Designing a minibinder for the ribonuclease P protein component

How can a small protein grip a surface crowded with positive charge? This site on the ribonuclease P protein component, from a bacterium of the candidate phyla, mixes long, flexible arginines and lysines with small nonpolar patches. A binder has to accommodate both, although charged groups are costly to pull away from water.

Target sequence: MSFKKKPPTSPDVNRAIKRGVKHGNNCFAVFAVPCSDTNSLKPRLFTATISKKFIKKSVDRNLLKRRVRGIFAKNSALFEGKDVVVMARSGSSGLKTFKETEETLLSLFKLYGKTK

Starting minibinder, 87 residues: MKKEIEKLVKKTDKLVKKLLNSDDFIFDKDPEEEGNYLYFFADFRYKDKKGISKGFLMITVDLEKKIMEPYGYGRLTFKNKKYSIND

A model of the two together, with the target as the first chain:
């Protein structure tokens, strides 16, 4: 019997990364793709993945994840009918507050509102 | 100030329960503080056609204006609703 681990990435996350519209900066990469359920208008956020290489303490990684989720929740109208992936990049370790994180992430989120 | 925060934790927890219409959630009673704002977070689960899904709820508290505002995703989408701290 194989000792291999289960795959860590869901098909929806892989689809967003491979086929989604990408925007990035020093702190985040954002991918957004139409939801696979064409009858759904509800936006979905798949995990803000945060590497231990960037942020060593789990409490700090969890705090950044909560900020990302909250900021997405405030701006979910930009992503109606979309599956969204947010990945943290190395610059994210420099984000100290909700407001700093919000400003940084909104610079990417706004780009989705421009493309019609 | 600790006594005021404890009251806000209880009020925010009740608001989360009301908004979710459920006790099936995890509320973090240690908010993030920034200036005149507190940020409370809750994670919840819900059933849909495909099984159990995850949702997220944030309550922002403006201590100067004494207003609570919910933001969430999952099975719930909130409009721009404001709640008074003093309710």
């Amino acid at each position: 019997m194989s000792f291999k681990k289960k795959p860590p990435t869901s098909p929806d996350v892989n689809r967003a990364i491979k086929r989604g519209v990408k925007h990035g900066n020093n702190c985040f990469a954002v991918f957004a793709v139409p939801c696979s359920d064409t009858n759904s208008l509800k936006p979905r956020l798949f995990t803000a993945t945060i590497s231990k290489k960037f942020i060593k303490k789990s409490v700090d990684r969890n705090l950044l994840k909560r900020r990302v989720r909250g900021i997405f929740a405030k701006n979910s109208a930009l992503f109606e009918g979309k599956d969204v992936v947010v990945m943290a990049r190395s610059g994210s370790s420099g984000l100290k507050t909700f407001k700093e994180t919000e400003e940084t992430l909104l610079s990417l989120f706004k780009l989705y509102g421009k493309t019609k | 100030m600790k006594k005021e925060i404890e009251k806000l934790v209880k009020k925010t927890d009740k608001l989360v329960k009301k908004l979710l219409n459920s006790d099936d959630f995890i509320f973090d009673k240690d908010p993030e503080e920034e200036g005149n704002y507190l940020y409370f977070f809750a994670d919840f689960r819900y059933k849909d056609k495909k099984g159990i899904s995850k949702g997220f709820l944030m309550i922002t508290v403006d201590l100067e204006k004494k207003i609570m505002e919910p933001y969430g995703y999952g099975r719930l989408t909130f409009k721009n609703k404001k709640y008074s701290i003093n309710d």

The starting binder lays a sheet of strands across a largely helical face. Its D28, E32 and D43 form salt bridges with target R66, R67 and R69, while its F56, M58, Y71 and Y73 cover the area around target G70 and A73.

All structures and binding effects described here are computed, not measured. Each mutant is made from the best design so far, called the reference, and is compared with it.

1. Q: Binder S53, on strand 4, has no lasting contact with the target. Is S53Q predicted to compromise binding? A: No, it is a predicted improvement, and this mutant becomes the reference. Glutamine reaches farther than serine, yet Q53 finds no steady partner in this model either, so the contacts do not explain the gain.

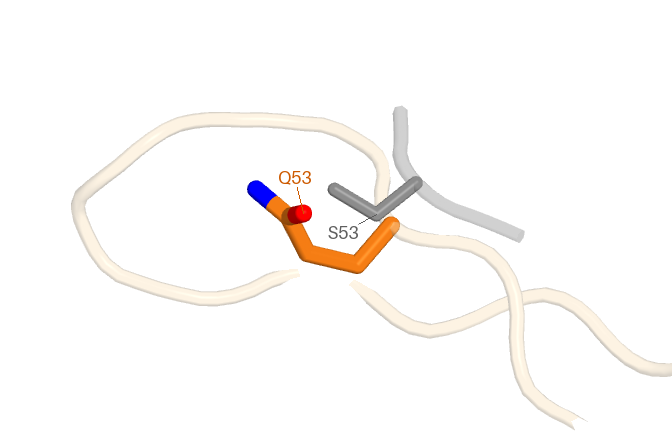
S53Q, with the old side chain gray and the new one orange; target residues, blue in close-ups, are too distant to be drawn here. Here and below, any dashes link polar atoms that lie close in one sampled model; the discussion ignores those that don't recur across predictions.

2. Q: Binder F56, on strand 4, rests against target R69 and G70. Does the modelled F56Y mutant hold on as well as the reference? A: Yes, it is predicted to hold about as well, and the reference stays. Y56 keeps R69 but leaves G70, and binder M58 loses target K74. The added hydroxyl appears to bring no net benefit.

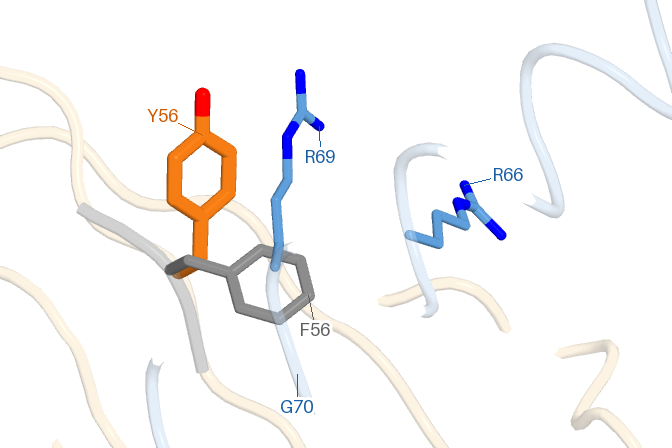
F56Y beside target R66, R69 and G70.

3. Q: Binder Y37, on strand 3, leans on target K99, while binder F56 meets target R69 and G70. Is Y37K/F56L expected to be a stronger binder? A: Yes, it is predicted to be stronger, and both changes are carried forward. K37 has no regular partner, and L56 lies against R69. Binder K50 gains a salt bridge to target D12, a hydrogen bond to S36 and contact with R44, while binder E34 loses a hydrogen bond to the target's F98 backbone. The smaller leucine may let the sheet settle differently, but this mutant cannot separate the two changes.

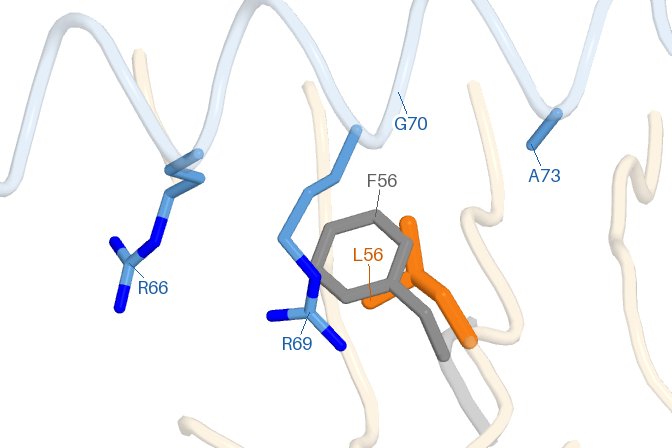
F56L with target R66, R69, G70 and A73.

4. Q: Binder Y71, on strand 5, covers target A73 and K74, whereas binder R75, in a loop, has no stable contact. How would predicted binding shift with Y71M/R75N? A: It is computed to weaken greatly, so neither change is kept. M71 retains only K74, and N75 meets target K42. Binder M58 loses target F98, although new contacts form elsewhere, including backbone hydrogen bonds. Losing the broad ring over the helix is a plausible cause, but R75N may contribute.

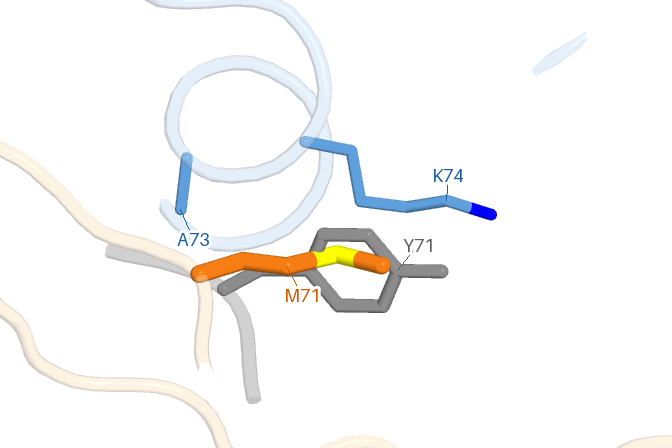
Y71M next to target A73 and K74.

5. Q: Binder E34, on strand 2, lies against target T97 and K99, hydrogen bonding to T97 and the K99 backbone. Binder T77, in a loop, grazes target K42. With E34I/T77E, would the modelled binder hold more firmly? A: No, the prediction is far worse, and the reference stands. The mutant cannot be placed reliably, so its contacts are unknown. Isoleucine cannot make glutamate's side-chain hydrogen bonds, which may be the problem, though T77E is not tested alone.

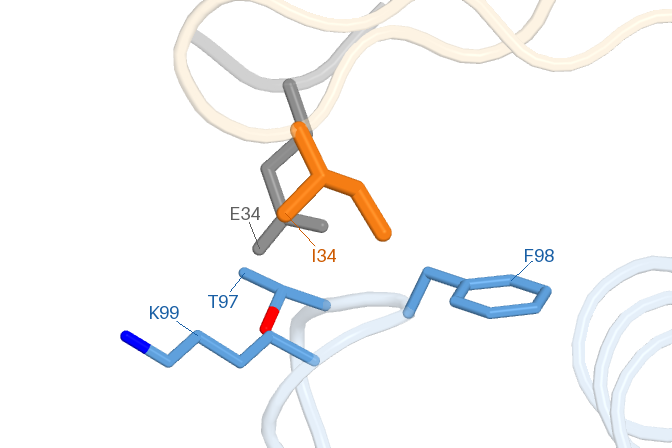
E34I, overlaid on the reference pose, with target T97, F98 and K99.

6. Q: Binder M58, on strand 4, nestles among target G70, K74 and F98. Is M58V expected to hold on as well as before? A: No, it is predicted to hold far less well, and methionine stays. V58 only brushes target G70 and A73. Binder E32 gains contact with F98, but binder E34 loses its hydrogen bond to target T97. Valine suits a strand, yet it is probably too short to fill the space that methionine spans.

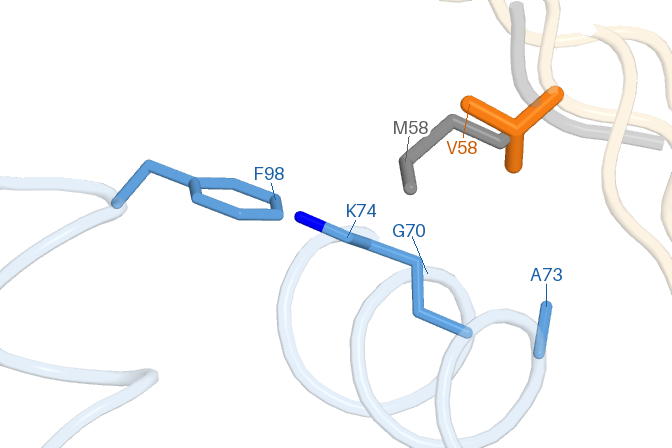
M58V among target G70, A73, K74 and F98.

7. Q: Binder D43, on strand 3, forms a salt bridge with target R69. Binder Y73, on strand 5, hydrogen bonds to that arginine and sits against it and target L45, F72 and A73. Is D43N/Y73F a stronger binder in the model? A: No, predicted binding is about the same, and neither change is adopted. N43 hydrogen bonds to R69, and F73 preserves the ring's packing. The charge at 43 and the hydroxyl at 73 both seem dispensable.

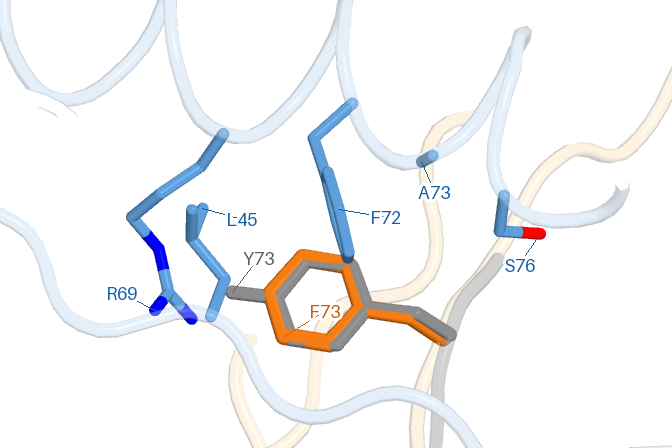
Y73F with target L45, R69, F72, A73 and S76.

8. Q: Binder E32, on strand 2, lies along target R67 in a salt bridge, and binder Y73 contacts target L45, R69, F72 and A73. How would computed binding shift with E32K/Y73F? A: It is predicted to weaken sharply, and the reference is retained. No dependable bound arrangement emerges. Since Y73F is tolerated in mutant 7, suspicion falls on E32K, which would replace attraction to R67 with repulsion.

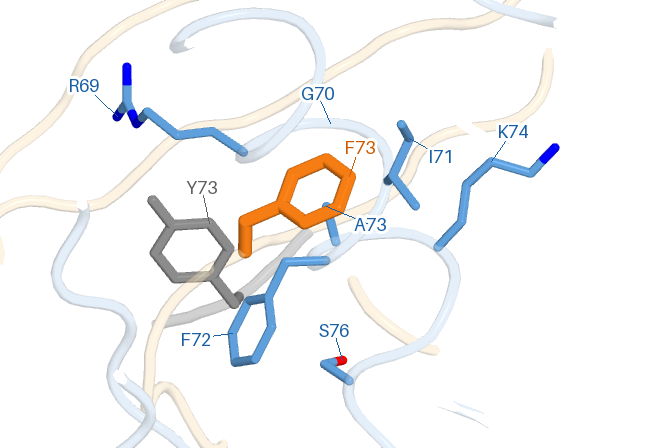
Y73F, overlaid on the reference pose, with target residues including R69, F72, A73 and K74.

9. Q: Binder D28, on strand 1, makes a salt bridge with target R66, while binder K54, on strand 4, has no consistent partner. Would D28H/K54I give a firmer predicted hold? A: No, the computed hold is about as firm, so the reference stays. H28 rests on R66, and I54 reaches target F3. Binder I26 and D43 pick up target S2 and F3, respectively, while binder Q53 loses a hydrogen bond that it makes to target R44 in the reference. The added packing may offset the lost polar contacts.

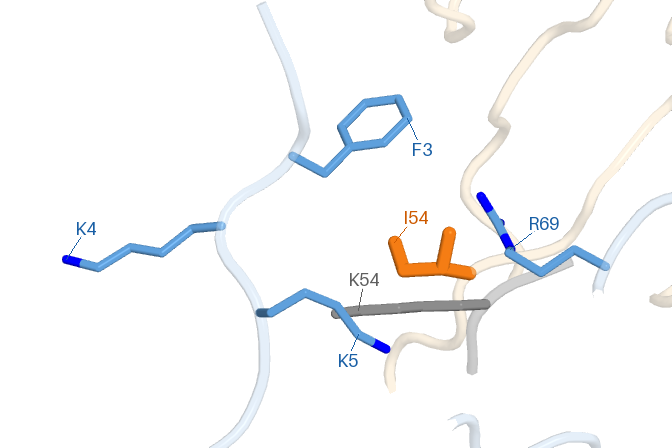
K54I near target F3, K4, K5 and R69.

10. Q: Binder E34 hydrogen bonds to target T97 and the K99 backbone, and binder Y39, on strand 3, touches target F98. Does E34D/Y39F compromise modelled binding? A: No, it is predicted to match the reference, which remains in place. D34 touches T97 and hydrogen bonds to the backbone of F98 and K99, while F39 keeps the ring contact. Binder E32 gains F98, and binder Q53 loses its bond to target R44. Both conservative changes seem to preserve the useful chemistry.

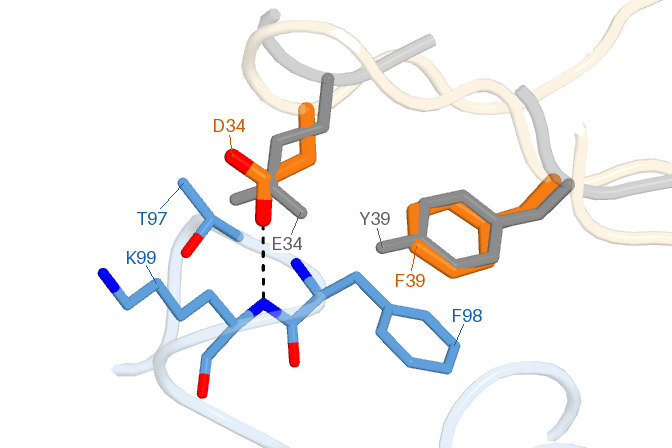
E34D/Y39F beside target T97, F98 and K99.

11. Q: Binder K37 has no persistent contact, and binder Q53 hydrogen bonds to target R44. Is K37Y/Q53S, which restores two starting residues, expected to hold on as well? A: No, it is predicted to hold less well, so K37 and Q53 stay. Y37 regains target K99, but S53 makes no bond to R44. Together with mutant 1, this suggests that glutamine is useful at 53, while the part played by position 37 remains uncertain.

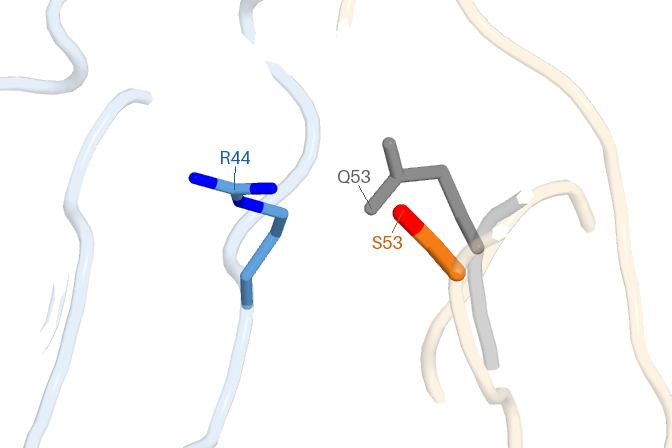
Q53S with target R44.

12. Q: Binder E32 pairs with target R67. Binder K50, in a loop, forms a salt bridge with target D12, hydrogen bonds to S36, and touches D37 and the like-charged R44. Is E32D/K50Q predicted to bind more strongly? A: No, it is computed to bind about as well and is not kept. D32 preserves the salt bridge and touches target L63. Q50 keeps D37 and hydrogen bonds to R44, and binder E34 gains a bond to the target's F98 backbone. Relief of repulsion from R44 may balance the loss of D12.

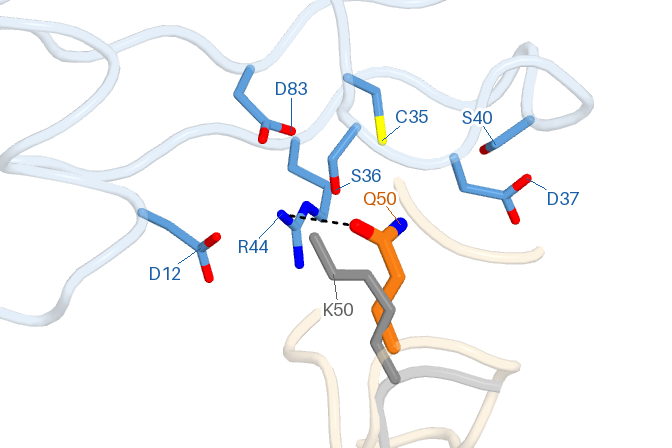
K50Q with target residues including D12, S36, D37 and R44.

13. Q: Binder D43 pairs its charge with target R69. How would predicted binding shift with D43N alone? A: It is expected to stay about level, and the reference is unchanged. N43 substitutes a hydrogen bond for the salt bridge, and binder K50 loses its bridge to target D12. As in mutant 7, a neutral partner seems to serve R69 adequately.

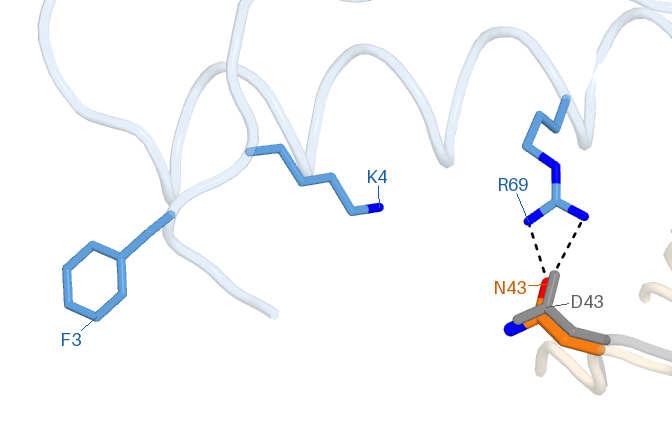
D43N near target F3, K4 and R69.

14. Q: Binder E32 forms its salt bridge with target R67, and binder F41, on strand 3, lies against target R66. With E32I/F41Y, would the modelled binder hold more firmly? A: Yes, the predicted hold is firmer, and this mutant becomes the reference. I32 fits against target L63 and R66. Y41 hydrogen bonds to the R66 backbone and touches R66 and target G70. Binder E34 takes over the R67 salt bridge and engages target F98 and its backbone, giving up K99 and the hydrogen bond to T97. The gain may come from adding packing and a backbone bond while R67 stays paired, though neither change is isolated.

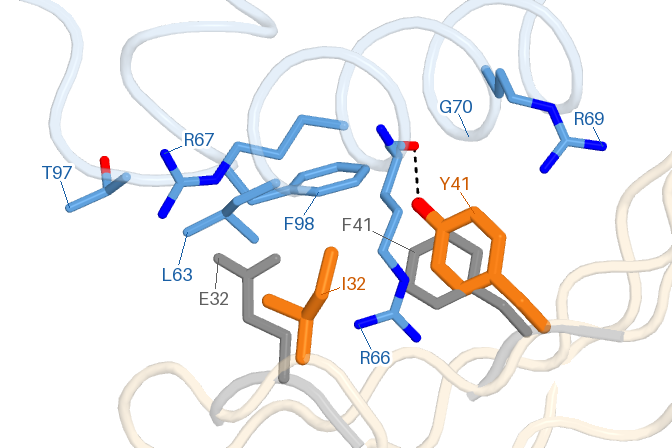
E32I/F41Y with target residues including L63, R66, R67, G70 and F98.

15. Q: Binder P31, in the loop before strand 2, makes only glancing contact with target R66. Is P31Q predicted to compromise binding? A: Yes, computed binding suffers severely, and proline stays. Q31 has no lasting contact, and binder D48 loses target L41. So slight a contact at 31 hardly explains the result. Proline restricts the backbone and may hold this loop in a useful shape.

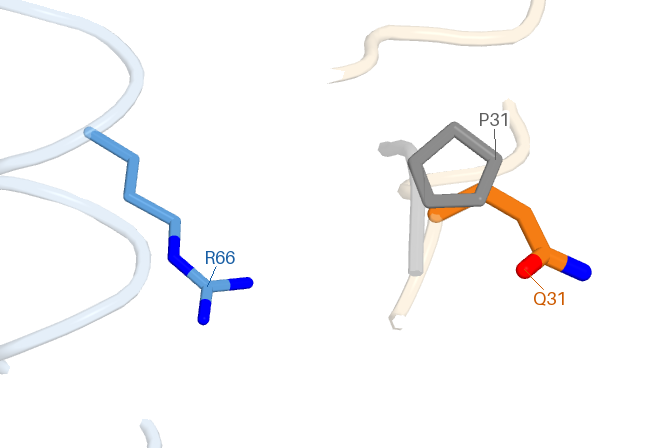
P31Q beside target R66.

16. Q: Binder I32 touches target L63 and R66, and binder D43 pairs with target R69. Does the modelled I32M/D43Y mutant still hold on as well? A: Yes, about as well by prediction, so the reference stands. M32 extends its reach to target R67 and F98, while Y43 scarcely meets R69. Binder Y41 gains a hydrogen bond to the target's G70 backbone, and binder Y73 loses its bond to R69. Wider packing may compensate for reduced contact with that arginine.

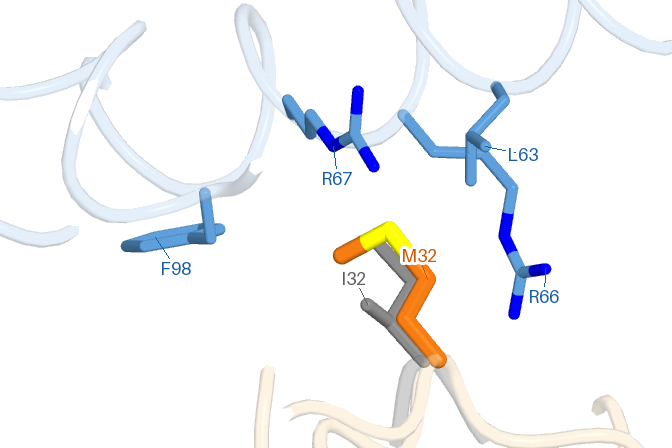
I32M among target L63, R66, R67 and F98.

17. Q: Binder P31 just skims target R66. Is P31D, which puts an acid near that arginine, expected to be a stronger binder? A: No, it is predicted to be much weaker and is dropped. D31 finds no steady partner. Binder Y41 loses its bond to the R66 backbone and its contact with target G70, and binder D48 leaves target L41. With both an amide and an acid faring poorly, proline's effect on loop shape is the likelier explanation.

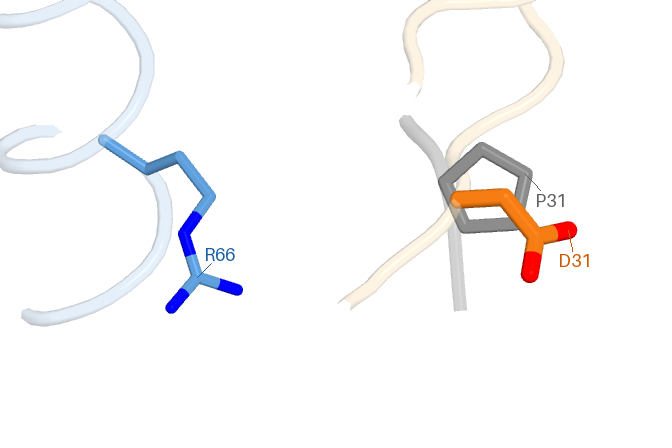
P31D beside target R66.

18. Q: Binder L56 rests on target R69. How would computed binding shift if L56F restored the starting residue? A: It is predicted to weaken greatly, so leucine stays. The model gives no trustworthy placement from which to read contacts. Earlier designs accommodate phenylalanine and tyrosine here, so the penalty probably depends on the surroundings. One possibility is that a ring crowds binder Y41, which now reaches target G70.

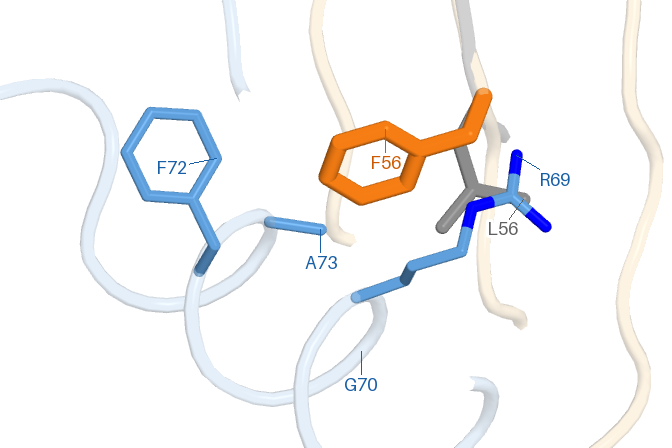
L56F, overlaid on the reference pose, with target R69, G70, F72 and A73.

19. Q: Binder Y73 sits against target L45, F72 and A73 and hydrogen bonds to R69. With Y73S, would the modelled binder hold more firmly? A: No, the predicted hold is far looser, and tyrosine stays. S73 barely reaches target A73. Binder D28 gains packing against target R66, but binder Y41, D48 and K50 lose contacts with target G70, L41 and D12, respectively. Given that phenylalanine is tolerated in mutant 7, the ring is probably what matters.

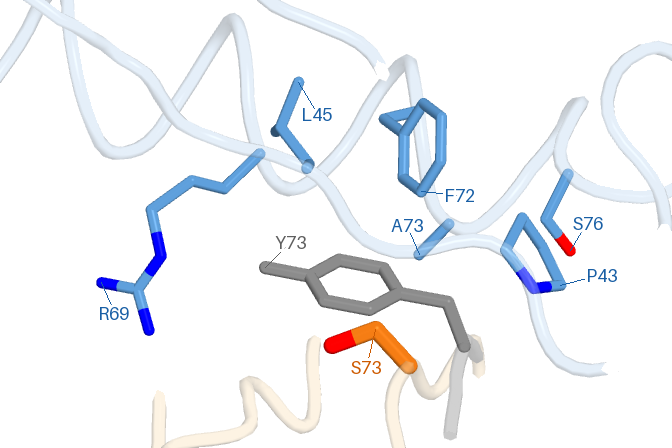
Y73S with target residues including L45, R69, F72 and A73.

The best design overall is mutant 14, which carries E32I/Y37K/F41Y/S53Q/F56L. It is predicted to bind far better than the starting design, and its interface is modelled with confidence.

Final sequence: MKKEIEKLVKKTDKLVKKLLNSDDFIFDKDPIEEGNKLYFYADFRYKDKKGIQKGLLMITVDLEKKIMEPYGYGRLTFKNKKYSIND

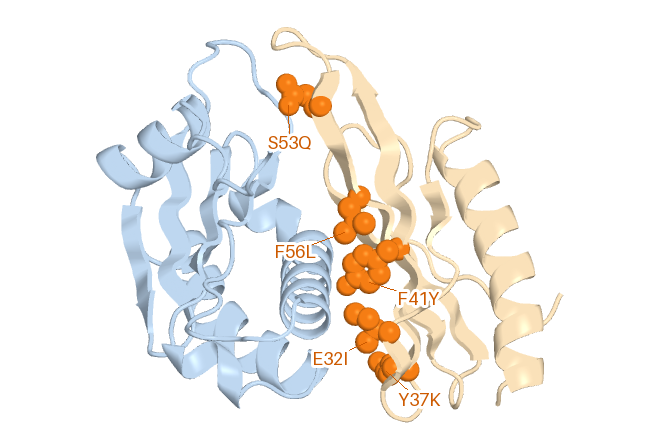
The final complex, with the target pale blue, the binder pale orange and the side chains that differ from the start as orange spheres.

Against this target, the predictions favor a sheet whose nonpolar side chains reach well onto the helix. They favor a long methionine at binder position 58, spanning target G70, K74 and F98, and an aromatic ring at binder 73, against target L45, F72 and A73. Tyrosine at binder 71 probably belongs with these, although it is replaced only alongside another change. In the final setting, binder 56 does much better with leucine than with phenylalanine.

Around target L63, R66 and R67, the predictions favor isoleucine at binder 32 combined with tyrosine at 41, whose hydroxyl can bond to the target backbone. They also support keeping an acid at binder 34, near target R67 and the F98 backbone, along with proline at binder 31 and glutamine at 53. Not every target arginine appears to need an acidic partner, since mutants lacking the salt bridge from binder 28 or 43 are predicted to bind about as well.

The predictions argue against shrinking binder 58 or 73, replacing the proline at 31, or returning phenylalanine to 56 in the final design. With less certainty, because the evidence comes from paired changes, they also argue against a positive charge at binder 32 and a nonpolar residue at 34.